# Designing a minibinder for a MaoC-like domain

A strand at the edge of a protein's sheet poses a double chemical problem. A partner must line up with its backbone hydrogen-bond donors and acceptors while also fitting side chains against the surrounding surface. Here the target, a MaoC-like domain-containing protein from Chloroflexota, presented such a strand beside a largely nonpolar helix face.

Target sequence: MTSTTSGRPLRSIQVQALNTAANSRGSIHDDEKAREMGYRGGLVPGVTVLAYMARLMRESFGNDWAIDGSFHGLIRRPVYEADMVTIVGQVTGESDRGVSVHLEVHDPEGNVCAVGEATTNAPLVEA

Starting binder, 63 residues: GKATIEMTMRLISPIGLEVSLRFRNEDGASVSVDQLLELLQKFERAAEESEDGYVTKTVTKNN

A model of the two together, with the target as the first chain:
């Protein structure tokens, strides 16, 4: 029997991005340095953007999603202070060994700024 | 409980960052999103200070 569902979408979340490293003078997170390099302003740290994907995992699988699991993430495009980003995810596999999830962070224009792959043994939380 | 995280972090370009994490937690121990972000921030700084933008670490936290 073939399942008609190849992946179950998670309930997306929106997050207003915060540049917690804005005062790191001389770094790409500093507005002046970033503008010299051609960016709109200081970049939200990549680790912060990856953490937004972890937040979706927590919302979807509960606080224990990381008890026995994995996460792989890759930043592709800049995210800026105050941007309203959308974190989306899709279940890509389910087995006795856990659940696999594909994750993305989208900027307000719909560009994919980050991608991730995660696994968890926690059950999906009813929305 | 005991939370263990194996992490690889690589800086690829001015904006590019790649992270792999493996969680091994015992007795219901877990890492909150805020705690994970704090660890990732520390390791991003370590990767920025390394010669090749690459760091691999194992971190254990007791609860």

All structures and outcomes were computed rather than measured, with each substitution's effect inferred from a predicted complex. In the starting model, the binder's second strand paired with the target's strand, and its helix lay against the target's helix. Each round altered the parent sequence, meaning the best design up to that point.

## Round 1: L21->F

Binder L21, midway along the pairing strand, touched target F71 and shared a backbone hydrogen bond with it. In silico, the variant's affinity declined sharply relative to the parent sequence. Phenylalanine kept both interactions, but binder F23 lost target W65 and S70, suggesting that the larger ring crowded its neighbour.

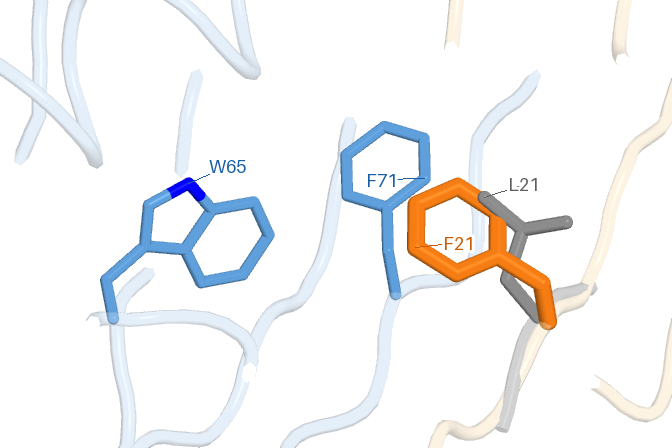
L21->F, with the old side chain gray, the new one orange, and target W65 and F71 blue. Only one of the repeated predictions is pictured each time, with dashes for its possible hydrogen bonds; the text goes by what most predictions agree on, which may be fewer bonds.

## Round 2: L17->T/L37->F

Binder strand residue L17 nestled among target G46, V47, L50 and I75, while helix residue L37 met target V47 and A51. With these substitutions, predicted affinity decreased greatly. Threonine kept only the backbone bond to target I75, and phenylalanine traded target V47 for T48. Lost nonpolar contact was a plausible cause, though either change could have been responsible.

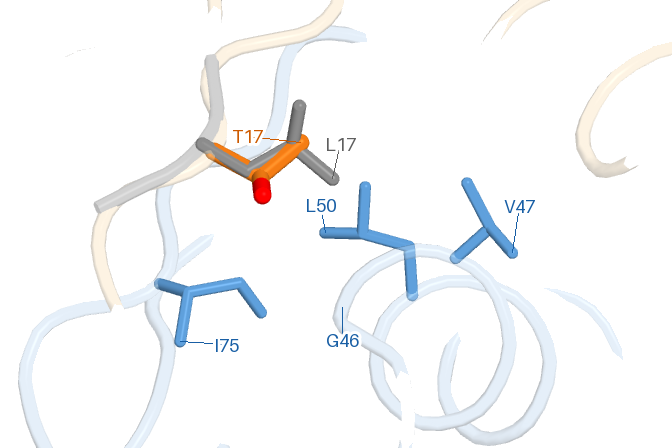
L17->T beside target G46, V47, L50 and I75.

## Round 3: L17->Y/E18->Q

Next to binder L17 and its nonpolar patch, E18 hydrogen-bonded to target H72 and rested against H72 and L74. The predicted consequence for complex formation was a large loss. The variant could not be placed reliably on the target, so no contacts explained the result.

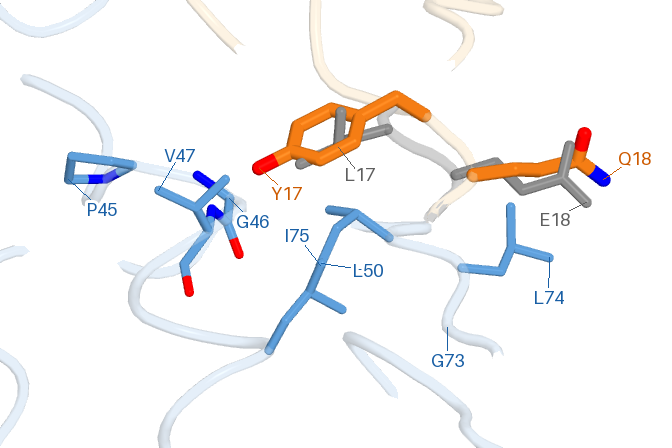
L17->Y/E18->Q near target G46, V47, L50, L74 and I75.

## Round 4: L21->K

Lysine replaced the binder leucine that lay against target F71. Compared with the parent sequence, it produced far looser predicted binding. No dependable bound arrangement emerged, perhaps because burying a charge beside an aromatic ring cost too much lost hydration.

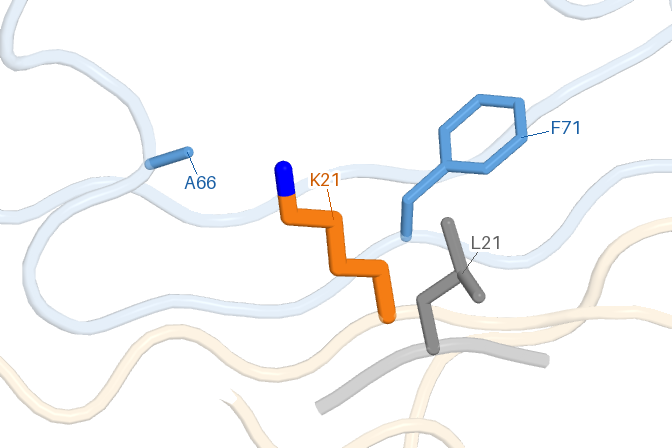
L21->K laid onto the earlier design's pose, with target A66 and F71.

## Round 5: N25->S

At the end of the pairing strand, binder N25 hydrogen-bonded to the backbone of target A66 and paired with target I67. Serine was predicted to strengthen the interaction, and the variant became the parent sequence. The A66 bond disappeared, the I67 contacts remained, and binder S30 also reached I67. The shorter side chain may have let the adjoining loop settle closer.

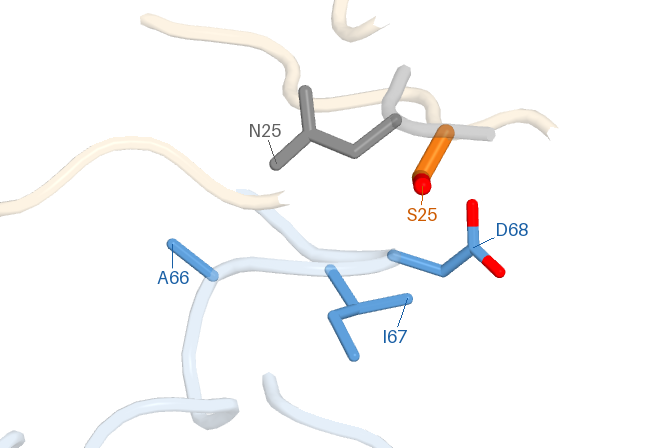
N25->S beside target A66, I67 and D68.

## Round 6: L21->T/F23->M

Binder L21 touched target F71, and its strand neighbour F23 covered target W65, A66, G69 and S70. Computed affinity fell far below that of the parent sequence. Threonine retained only its backbone bond, methionine shifted to target A66 and I67, and binder S25 lost its backbone pairing. Together the changes probably left the strand poorly seated.

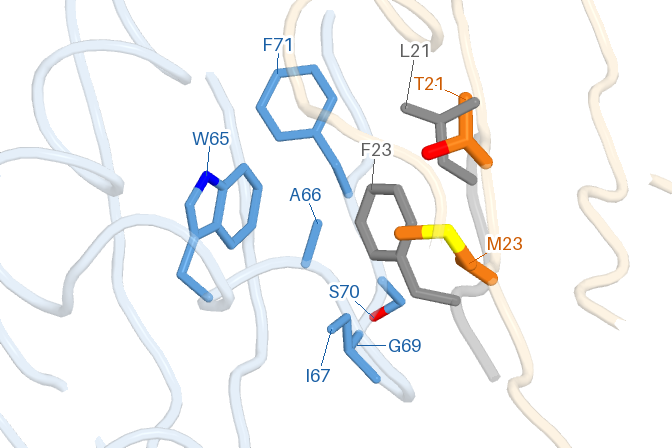
L21->T/F23->M with target W65, A66, I67, G69, S70 and F71.

## Round 7: E18->T/V19->G

Binder E18 engaged target H72 and L74, while V19 touched target L50 and paired with G73. The variant's predicted affinity dropped steeply, and its position on the target was uncertain. Glycine lacks a side chain and favors strands less than valine does, which may have mattered, although its effect was not isolated.

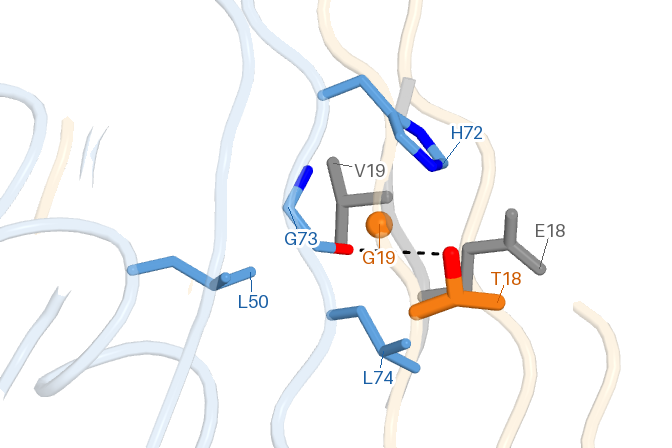
E18->T/V19->G with target L50, H72, G73 and L74.

## Round 8: L17->M/S30->P

Binder L17 occupied the patch around target V47 and L50, and loop residue S30 touched target I67. The pair made no appreciable difference to predicted complex formation and was not kept. Methionine held leucine's contacts except L50, which binder L40 picked up, while proline added target N63 and A66. Both changes may have been tolerated, or their effects may have cancelled.

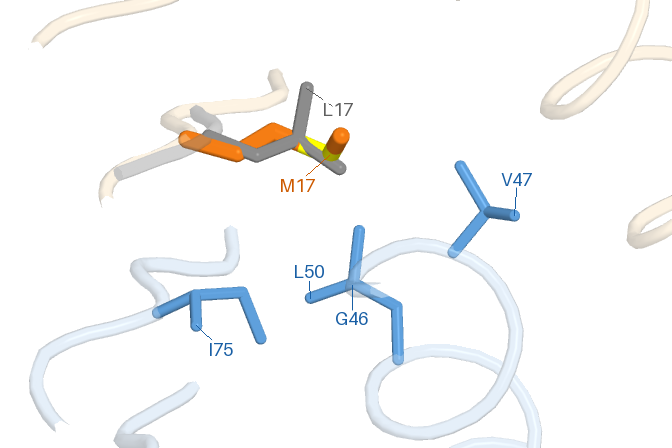
L17->M among target G46, V47, L50 and I75.

## Round 9: R22->K

Binder R22, on the pairing strand, only grazed target G69 and S70. Lysine gave roughly equivalent modelled binding, so the parent sequence stayed. It brushed the same residues, as might be expected when one long, positive side chain replaces another at the periphery.

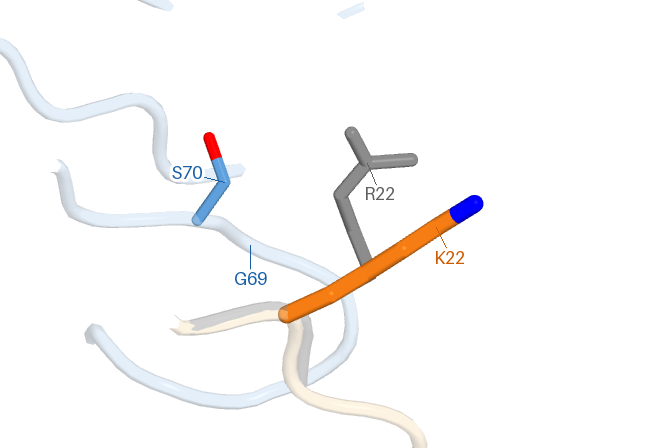
R22->K near target G69 and S70.

## Round 10: V19->I

Binder V19 sat against target L50, with backbone hydrogen bonds to target H72 and G73. Isoleucine weakened the predicted interaction. It added side-chain contact with G73 but lost the bond to H72, suggesting that even one extra carbon disturbed the fit between the strands.

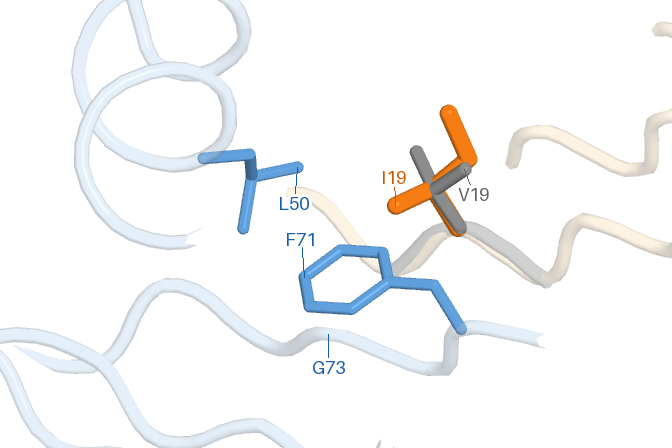
V19->I beside target L50, F71 and G73.

## Round 11: F23->W

The ring of binder F23 lay across target W65, A66, G69 and S70. In silico, affinity declined markedly with tryptophan. The larger ring also reached target I67, D68 and F71, but binder L17, S30 and V33 lost target L50, I67 and A54, respectively. Extra local contact apparently came at the expense of the overall fit.

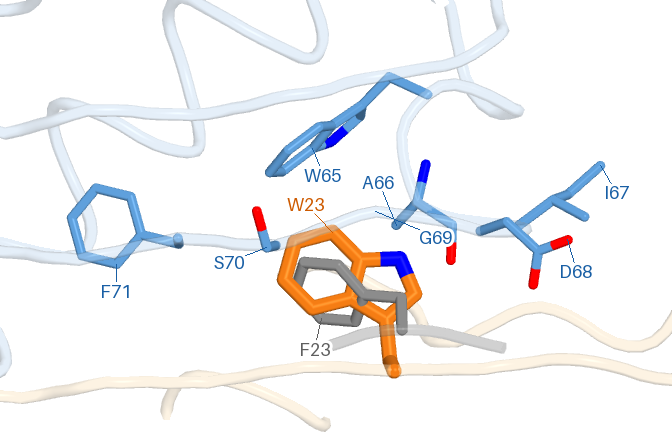
F23->W against the target stretch from W65 to F71.

## Round 12: L17->W

This substitution changed only binder L17, which touched target G46, V47, L50 and I75. Predicted affinity decreased greatly relative to the parent sequence. Tryptophan kept G46 and I75 but missed V47 and L50, and binder V33 lost target A54. The rigid, bulky ring probably could not follow leucine into the patch.

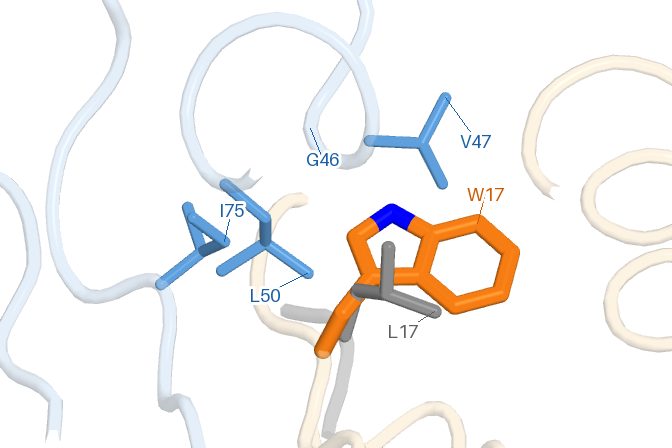
L17->W with target G46, V47, L50 and I75.

## Round 13: M9->F

Binder M9, on the first strand, made only glancing contact with target V47. The computed result for complex formation was a loss. Phenylalanine remained just as peripheral, yet binder L17 and V33 parted from target L50 and A54. The ring may have acted indirectly by altering the binder's internal packing.

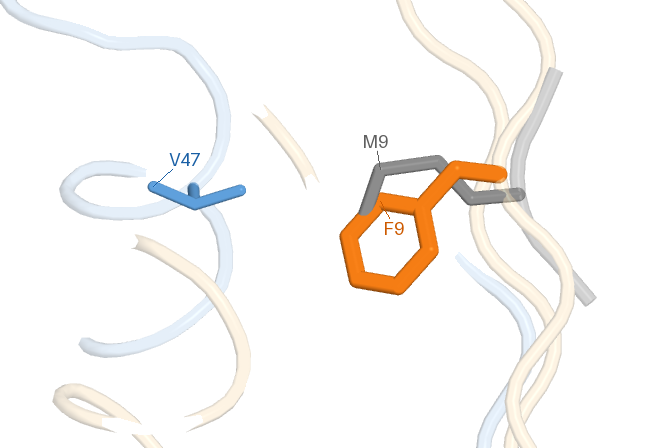
M9->F near target V47.

## Round 14: G16->I

Binder G16, in the loop before the pairing strand, skimmed target I75. Isoleucine produced about the same predicted binding as the parent sequence and was not retained. It lightly touched target L74, I75 and R76, while binder I15 lost target R77 and binder L17 lost target L50. The added side chain seemingly found little to grip.

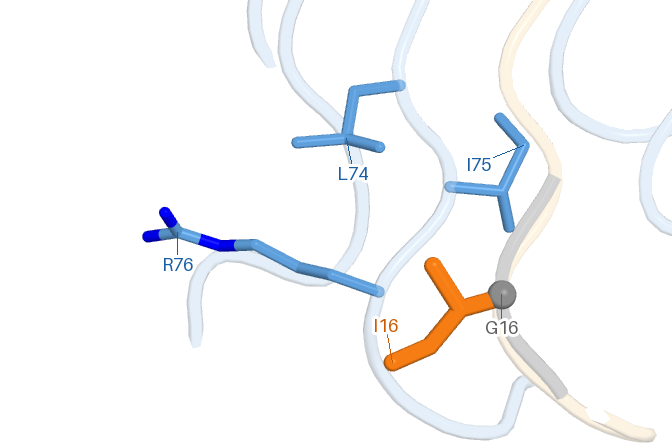
G16->I beside target L74, I75 and R76.

## Round 15: M9->R

Arginine replaced binder M9, at the fringe of target V47. It was predicted to weaken the interaction severely, and no trustworthy placement was found. Since methionine had scarcely met the target, the charge may instead have disrupted the binder's own core.

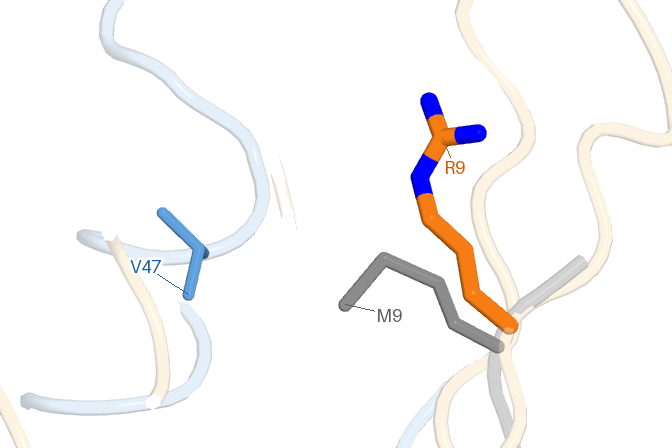
M9->R with target V47.

## Round 16: P14->W/L37->V

Binder loop residue P14 touched target M37, and binder L37 spanned target V47 and A51. Modelled affinity fell far short of the parent sequence's. Tryptophan added target I28, but valine lost V47 and hardly reached A51. Weaker contact between the helices was one possible cause, and a displaced loop was another, since binder I15 exchanged target L43 for P78.

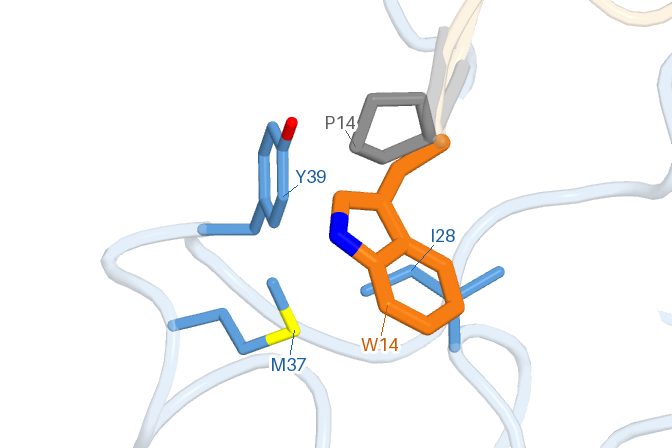
P14->W near target I28, M37 and Y39.

## Round 17: L40->I

Binder L40 leaned from the helix onto target V47. With its isomer in place, predicted affinity decreased sharply. Isoleucine still touched V47, as binder Q41 now did, but binder L17 lost target V47 and L50. Moving the branch closer to the backbone probably upset how helix and strand shared this patch.

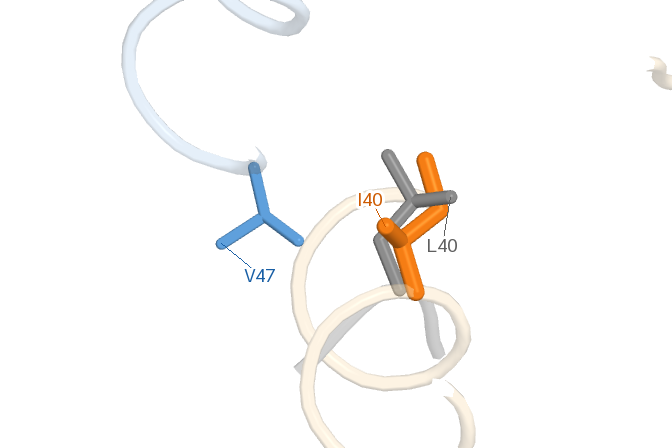
L40->I against target V47.

## Round 18: L17->V/V19->Y

Binder L17 and V19 both touched target L50, with L17 also covering target G46, V47 and I75. The predicted effect on complex formation was a heavy loss. Valine kept only I75, while tyrosine took over leucine's patch, and binder S20 and S25 lost hydrogen bonds to the target. Filling the patch from another position may have distorted the strand pairing.

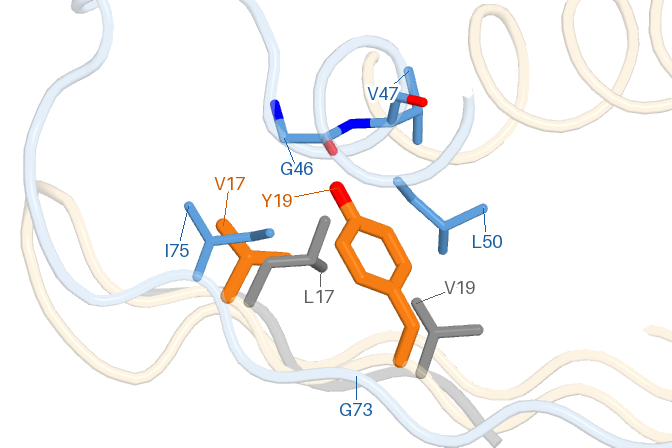
L17->V/V19->Y among target G46, V47, L50, G73 and I75.

## Round 19: L21->V/K61->F

Binder L21 lay against target F71, whereas K61, on the third strand, had no consistent target contact. Together the substitutions produced tighter predicted binding and were carried forward. Valine preserved the F71 interactions, binder V19 and L40 gained target F71 and L50, respectively, and binder S30 traded target I67 for a hydrogen bond to the backbone of target N63. The smaller valine may have allowed a closer approach. Binder F61 formed no lasting target contact but could have helped through the fold, so neither change earned sole credit.

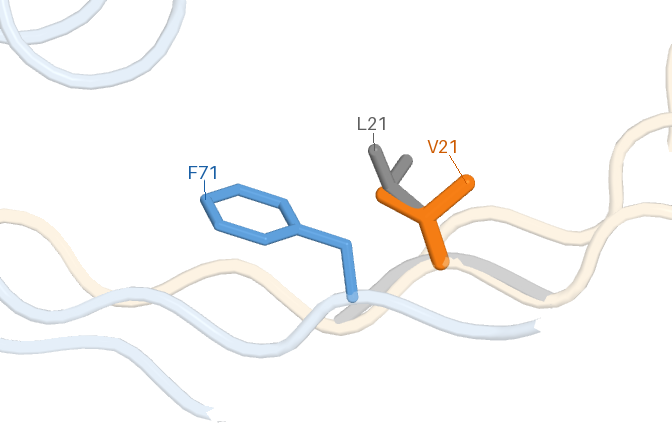
L21->V beside target F71.

## The final design

The best design combined N25->S with L21->V/K61->F. It was predicted to bind far better than the starting sequence, with a confidently modelled interface that included a salt bridge between binder R22 and target D68.

Final sequence: GKATIEMTMRLISPIGLEVSVRFRSEDGASVSVDQLLELLQKFERAAEESEDGYVTKTVTFNN

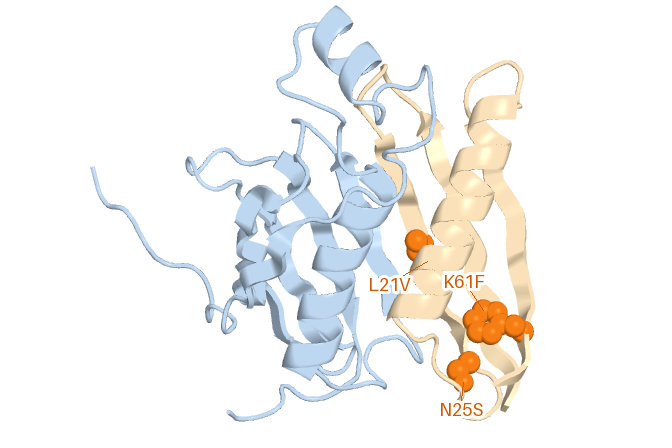
The final complex, with the target pale blue, the binder pale orange, and side chains that differ from the start as orange spheres.

## What this target wants from a binder

The predictions favored a binder strand, from position 17 to 25, paired with the target backbone from I75 back to I67 and carrying closely sized side chains. Leucine suited position 17, and methionine was tolerated in one combination. Valine suited 19 and, alongside F61, 21. Phenylalanine fitted at 23 and a small polar serine at 25, while binder E18 supplied a hydrogen bond to target H72. On the binder helix, the favored designs kept leucines at 37 and 40 over target V47, L50 and A51.

The predictions argued against aromatic rings at binder positions 17 and 21, enlargement at 19 or 23, charge at 9 or 21, phenylalanine at 9, and isoleucine at 40. Shortening 17, 19 or 37 also fared badly, though only in paired substitutions. Overall, they favored side chains that let the strand and helix sit against the target together over those that merely added local contacts.